Designing a minibinder for a Rhodococcus WXG100 protein

The target is a WXG100 family type VII secretion target from Rhodococcus, possibly a single domain of the protein. Its site runs along helices, where nonpolar side chains lie among acidic and polar ones.

Target sequence: MPALGGDAFKVDLQQLDSAIASMQEFTDDISEILEQVSNTVAALRVNWTGIGSDAYHDAQDRWVRGARDMTDNVTELREVAKTAHANYSNAIDANTSMWLM

The starting binder has 67 residues, forming two helices joined by a loop: SLEQLREDSDAIARVFDRIARQYSPFRAGSGPPSGAMRRASRRLNAIERDLTGVDRRLERLLEEAER

Predicted starting complex, target first:
């Protein structure tokens, strides 16, 4: 194990914390996009007549399913990143204890 | 351990790649354009930048711990 101090890990933890926060904000924005798509489709259905209604429904369904899958994957990313953060923090704490002996 | 930190980094990279691939069709204008879409794009880029920085620091640490 190199003798690199907590400053190296502190910098990594700061970037990881920023990524975790950005993941939450990304999830919020995807949810907003999904709401906007849903509202746009509802407005178009009220004012739209003609061919393509079934194809439009299929495209909307793909959008909604894709957005849900993406949100699930971002949730997984946040969990993995939180686990990494805890492991990095524990590694820092263990090194600190060794130095106090 | 350094092995656990490497496993964490690999797991992060795998999940992020999945997200980036899923997001590409949304950004290409498959749906209606919106301010939220632009914000989401910026946030995904910021996530990529931060995760890349963490990965670079971890790789340097692992190289220095080489046995």
């Amino acid at each position: 194990m190199p003798a690199l101090g907590g400053d190296a890990f502190k910098v990594d933890l700061q970037q990881l914390d920023s990524a975790i926060a950005s993941m939450q904000e990304f999830t919020d924005d995807i949810s907003e996009i999904l709401e906007q798509v849903s509202n746009t489709v509802a407005a178009l259905r009220v004012n739209w007549t003609g061919i393509g209604s079934d194809a439009y429904h299929d495209a909307q369904d793909r959008w909604v399913r894709g957005a849900r899958d993406m949100t699930d994957n971002v949730t997984e990313l946040r969990e993995v990143a939180k686990t990494a953060h805890a492991n990095y923090s524990n590694a820092i704490d263990a090194n600190t204890s060794m130095w106090l002996m | 351990s350094l092995e656990q930190l490497r496993e964490d980094s690999d797991a992060i990279a795998r999940v992020f790649d999945r997200i980036a691939r899923q997001y590409s069709p949304f950004r290409a204008g498959s749906g209606p354009p919106s301010g939220a879409m632009r914000r989401a794009s910026r946030r995904l880029n910021a996530i990529e930048r931060d995760l890349t920085g963490v990965d670079r620091r971890l790789e340097r640490l692992l190289e220095e711990a080489e046995r």

All complexes here are computer models, so every outcome is a prediction rather than a measurement. Each trial makes swaps in the binder and is compared with the working design, the best so far.

What do Y23A, F26R and L51R do together? Binder Y23 touches target F26, I30 and M70, binder F26 meets target W63, G66, A67 and M70, and binder L51 rests against target A19 and M23. The trial is predicted to be harmful. No reliable pose emerges, so the new contacts are unknown. Removing rings and placing charges against nonpolar surface probably both cost something.

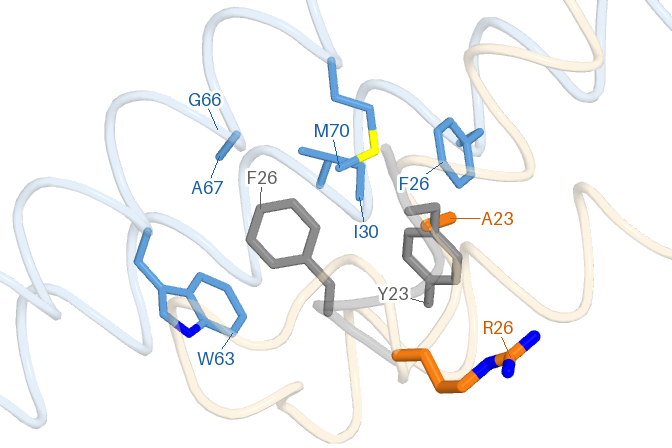
F26R and Y23A, overlaid on the earlier pose near target F26, W63 and M70, with old side chains gray, new ones orange and target residues blue. The close-ups each come from a single predicted structure, whose polar contacts are dashed; the discussion ignores those that don't recur across predictions.

How does the binder fare with A40G and R57S? Its A40 touches target F26, and its R57 forms a salt bridge with target D12. The variant is a poorer predicted binder, and its placement is uncertain. Glycine tends to loosen a helix and serine cannot form a salt bridge, so either could be responsible.

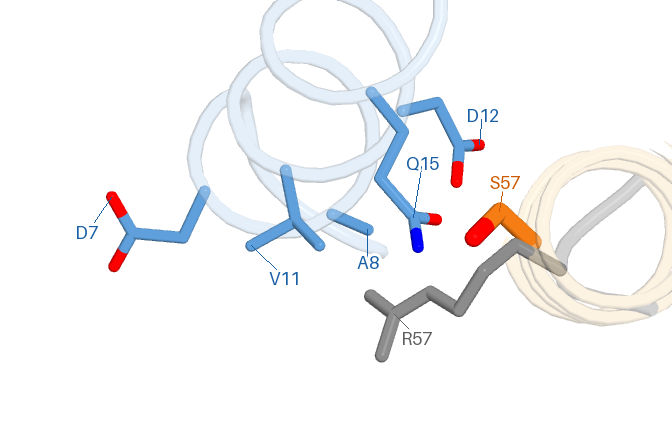
R57S, overlaid on the earlier pose near target A8, D12 and Q15.

What follows from V15I, Y23F and L44F? Binder V15 lies against target E76 and L77, Y23 against target F26, I30 and M70, and L44 against target F26. The result is a large predicted gain, and this becomes the working design. Binder I15 now also reaches target V80, F23 keeps target F26 and M70, and F44 stays against target F26. Binder Q22 adds a hydrogen bond to target D69. Extra nonpolar bulk and the loss of a hydroxyl plausibly suit this greasy surface, but no swap can be credited alone.

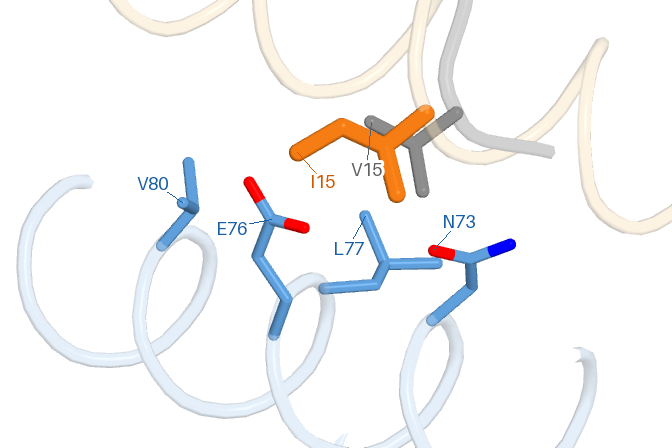
V15I beside target E76, L77 and V80.

Does P32L, in the loop, change anything? In the working design, binder P32 has no consistent target contact. The swap is predicted to be helpful and is carried forward. L32 reaches target W63, and neighboring binder P33 meets target Q36, while contacts near target Q15 rearrange. Leucine may cover the tryptophan's ring, or replacing proline may let the loop settle differently.

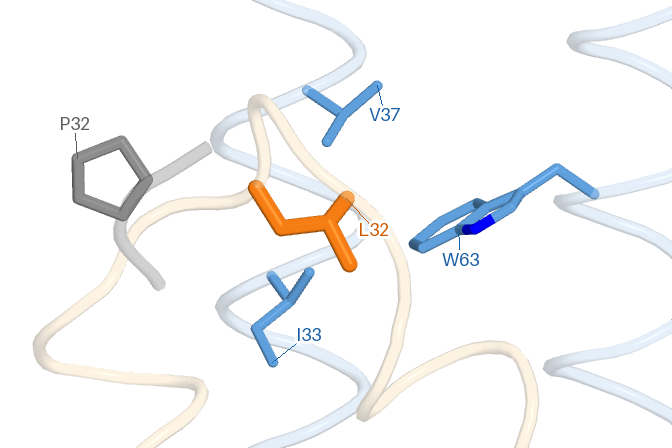
P32L near target I33, V37 and W63, with the old binder overlaid on the new pose.

What about Q22L? Binder Q22 hydrogen-bonds to target D69 and N73 and touches target M70. The variant is predicted to bind much more weakly. Leucine still touches D69 and M70 but cannot make the hydrogen bonds, and binder D50 also loses its bond to target Q15. This lone swap suggests that target D69 and N73 need a polar partner.

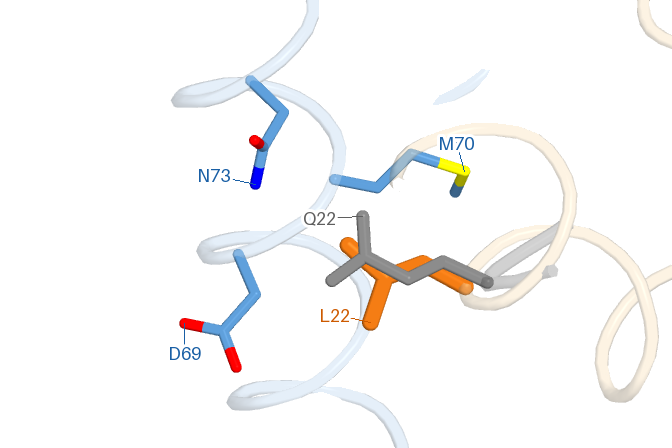
Q22L beside target D69, M70 and N73.

How do F26L, R39P and R49G turn out? Binder F26 contacts target W63, A67 and M70, R39 forms salt bridges with target D29 and E32, and R49 only grazes target Q15. Together they give a predicted loss. L26 keeps the ring's partners, adding target G66 and a backbone hydrogen bond to W63, and G49 still grazes Q15. P39, however, loses the salt bridges, and nearby binder A36 leaves target E32 and I33. Lost charge pairing, with proline and glycine inside a helix, is a likelier explanation than the leucine.

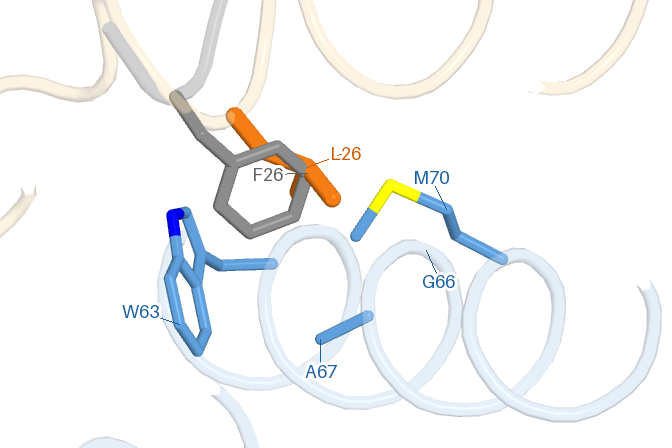
F26L beside target W63, G66, A67 and M70.

What is the effect of F23M, A46R and L51A? Binder F23 sits against target F26 and M70, A46 brushes target S22, and L51 meets target A19 and M23. This is a much poorer predicted binder, with no dependable pose. A flexible methionine and a small alanine may fill the nonpolar surface less well, although the added arginine could also matter.

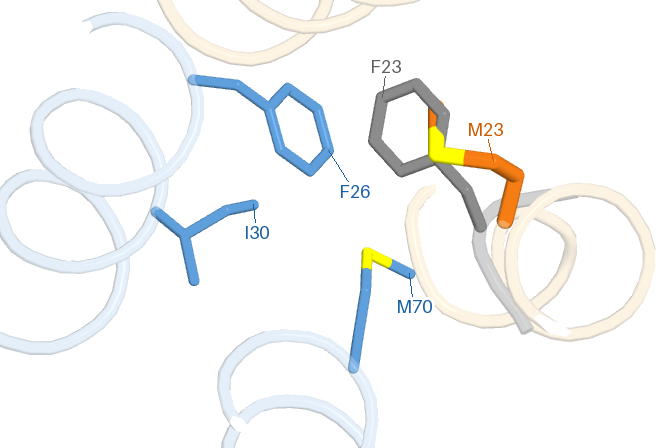
F23M beside target F26, I30 and M70.

Where do D8T, V54I and R57M lead? Binder D8 touches target A84 and hydrogen-bonds to N87, and binder V54 contacts target D12, L16 and Y88. Binder R57 lies along target A8 and V11, with a salt bridge to D12 and a hydrogen bond to Q15. The predicted loss is large. The pose shifts, leaving T8 touching target A84, I54 touching Q15 and L16, and M57 touching D12. The polar links from positions 8 and 57 are gone, and they may have held the binder in register.

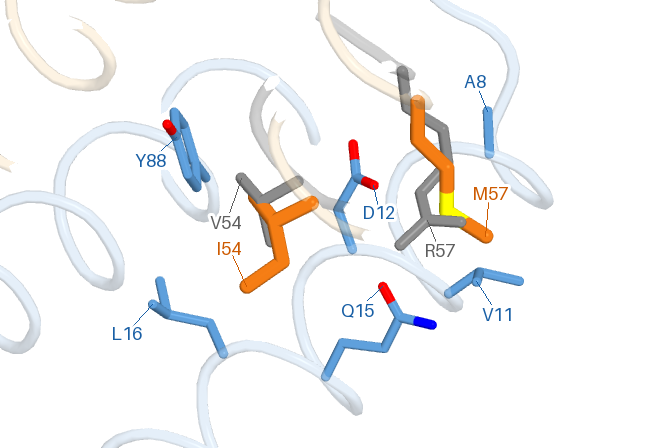
V54I and R57M near target D12, Q15, L16 and Y88.

What happens with R18Y, I47H and R57T? Binder R18 hydrogen-bonds to target N73 and pairs with E76, binder I47 touches target S22 and M23, and binder R57 has its links to target D12 and Q15. The trial is predicted to be very harmful, and the model cannot place the binder with confidence. Likely costs include removing arginines that face acidic residues and putting a polar ring against methionine.

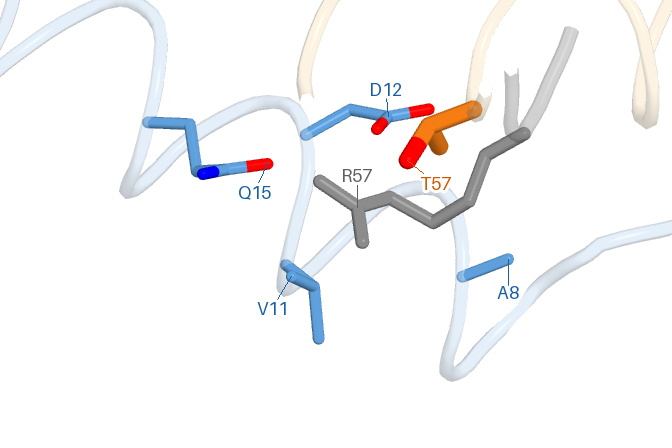
R57T, overlaid on the earlier pose near target A8, V11, D12 and Q15.

How does the design respond to R18H, I19M and V54L? Binder R18 engages target N73 and E76, I19 rests against target N73, V74 and L77, and V54 against target D12, L16 and Y88. Binding is predicted to be much weaker, with no trustworthy pose. Histidine is shorter than arginine and mostly uncharged, and the longer methionine and leucine may fit poorly, but these effects cannot be separated.

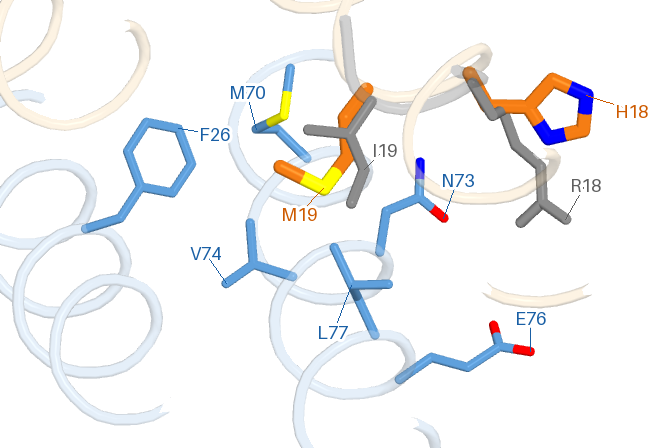
I19M and R18H near target N73, V74, E76 and L77.

What comes of P25R and R43H? Binder P25 makes no lasting target contact, while binder R43 touches target E25 and F26 and forms a salt bridge with E25. The pair makes a better predicted binder and joins the working design. H43 keeps both neighbors and trades the salt bridge for a hydrogen bond to target D29. R25 only skims target W63, but binder F26 gains a backbone hydrogen bond to that residue as binder L32 loses touch with it. Removing proline may relax the first helix, or histidine may fit better.

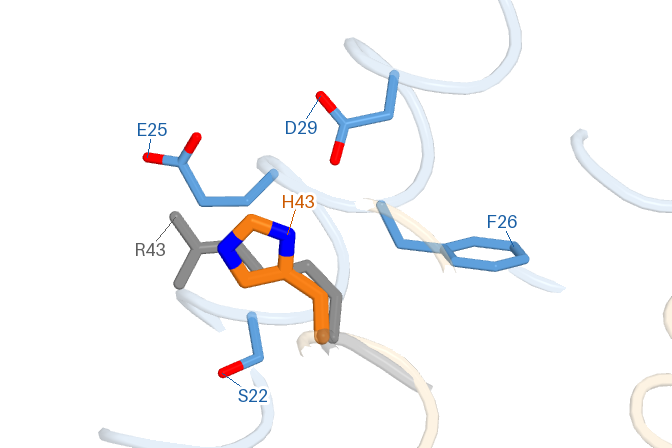
R43H beside target E25, F26 and D29.

What do I19H and F23K bring? Binder I19 contacts target N73, V74 and L77, and binder F23 contacts target F26, I30 and M70. They bring a large predicted loss, and no convincing pose is found. Both put polar groups against mostly nonpolar surface, where shedding water is probably costly.

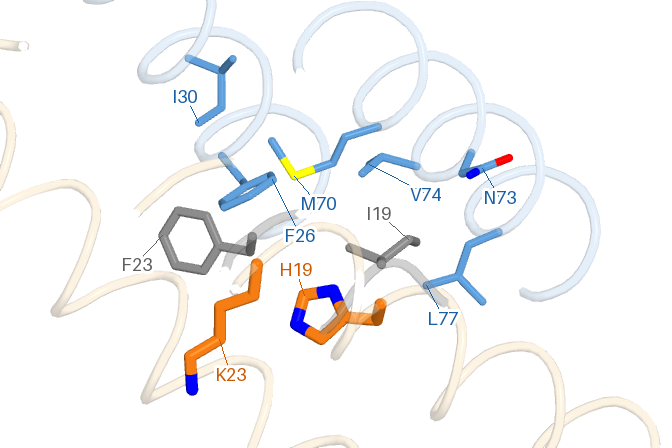
I19H and F23K, overlaid on the earlier pose near target F26, M70, V74 and L77.

How about E7R with I19V? Binder E7 has no regular target partner, and binder I19 touches target N73, V74 and L77. The pair is predicted to be harmless, with no clear gain, so the working design stands. R7 finds no partner either, and V19 keeps N73 and V74 but falls short of L77. Unlike methionine or histidine, valine retains isoleucine's branched, nonpolar shape, which may be why it is tolerated.

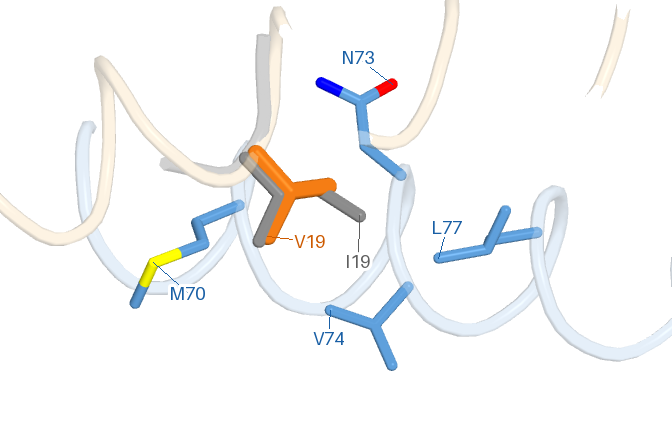
I19V beside target N73, V74 and L77.

Does L62F make a difference? Binder L62 has no steady contact with the target. Predicted binding is about the same, and the swap is not kept. F62 also stays clear of the target. Binder L58 takes over target Y88 from V54, and binder L61 loses target F9, apparently with little net effect.

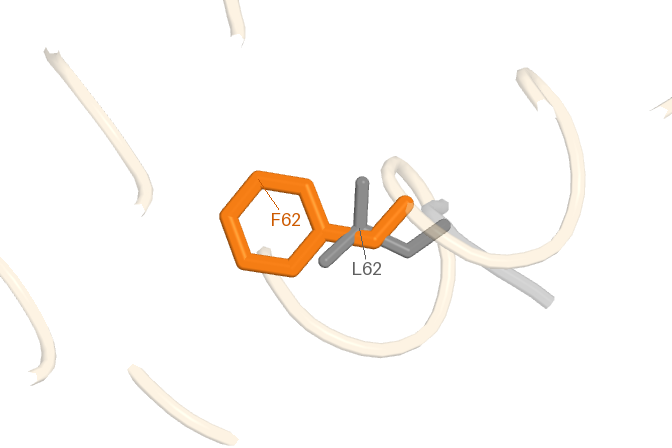
L62F, with no target residue close enough to draw.

What does R27A do? Binder R27 holds no consistent target contact. The swap is predicted to be neutral and is left out. Alanine makes no steady contact either, suggesting that this charge contributes little to the interface.

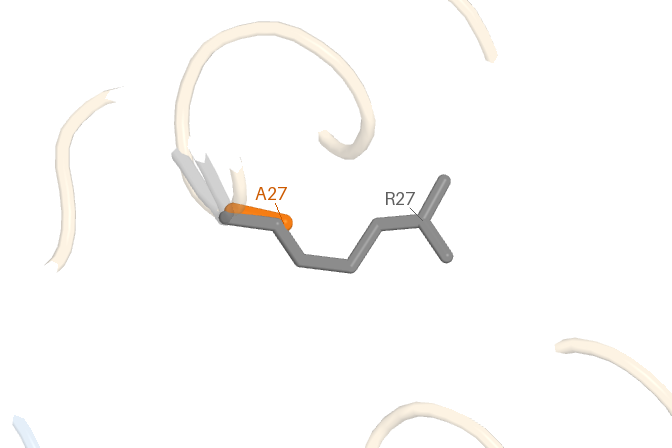
R27A, with no target residue near enough to show.

And what of T52S? Binder T52 has no lasting partner on the target. Predicted binding is essentially unchanged, so the working design stays. Serine likewise finds no partner, so the missing methyl group probably matters little.

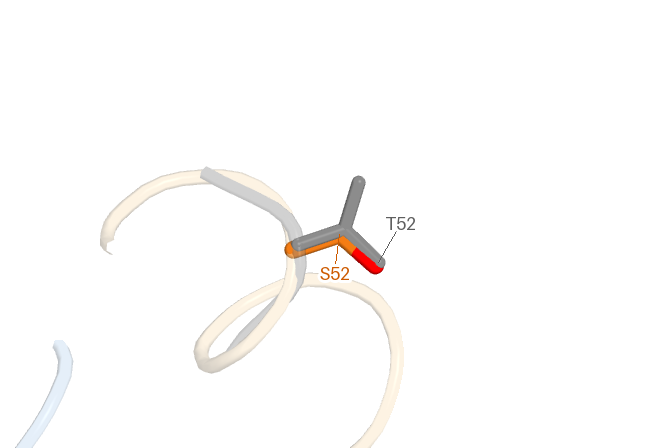
T52S, with no target residue within drawing range.

The overall best carries V15I, Y23F, P25R, P32L, R43H and L44F. It is predicted to bind much more tightly than the start, with a confidently modeled interface.

Final sequence: SLEQLREDSDAIARIFDRIARQFSRFRAGSGLPSGAMRRASRHFNAIERDLTGVDRRLERLLEEAER

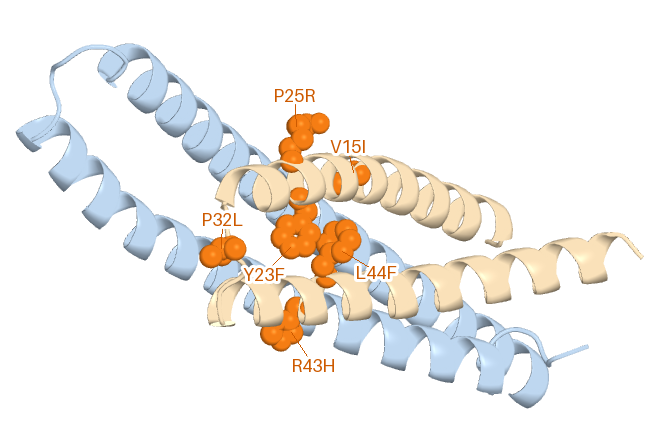
The whole final complex, with the target pale blue, the binder pale orange and side chains that differ from the start as orange spheres.

The predictions favor a nonpolar core with polar links around it, though most evidence comes from grouped swaps. The core uses phenylalanines at binder positions 23, 26 and 44 against the patch formed by target F26, I30, W63 and M70. Branched nonpolar side chains suit binder 15 and 19, facing target L77, and binder 47, 51 and 54, facing target M23, A19 and L16. Leucine at loop position 32 is favored over proline, though its contact with target W63 does not persist.

Among the polar links, the clearest preference is for glutamine at binder 22, bonding to target D69 and N73. The favored designs also keep binder D8 for target N87, R39 for target D29 and E32, and R57 for target D12 and Q15. Binder H43 suits target D29, and R18 is worth keeping, although its contacts fade in the final model. The predictions argue against charged or polar groups in the core, stripping these polar links, and adding proline or glycine within the helices. Swaps at binder 7, 27, 52 and 62, which make no steady target contact, appear to offer little.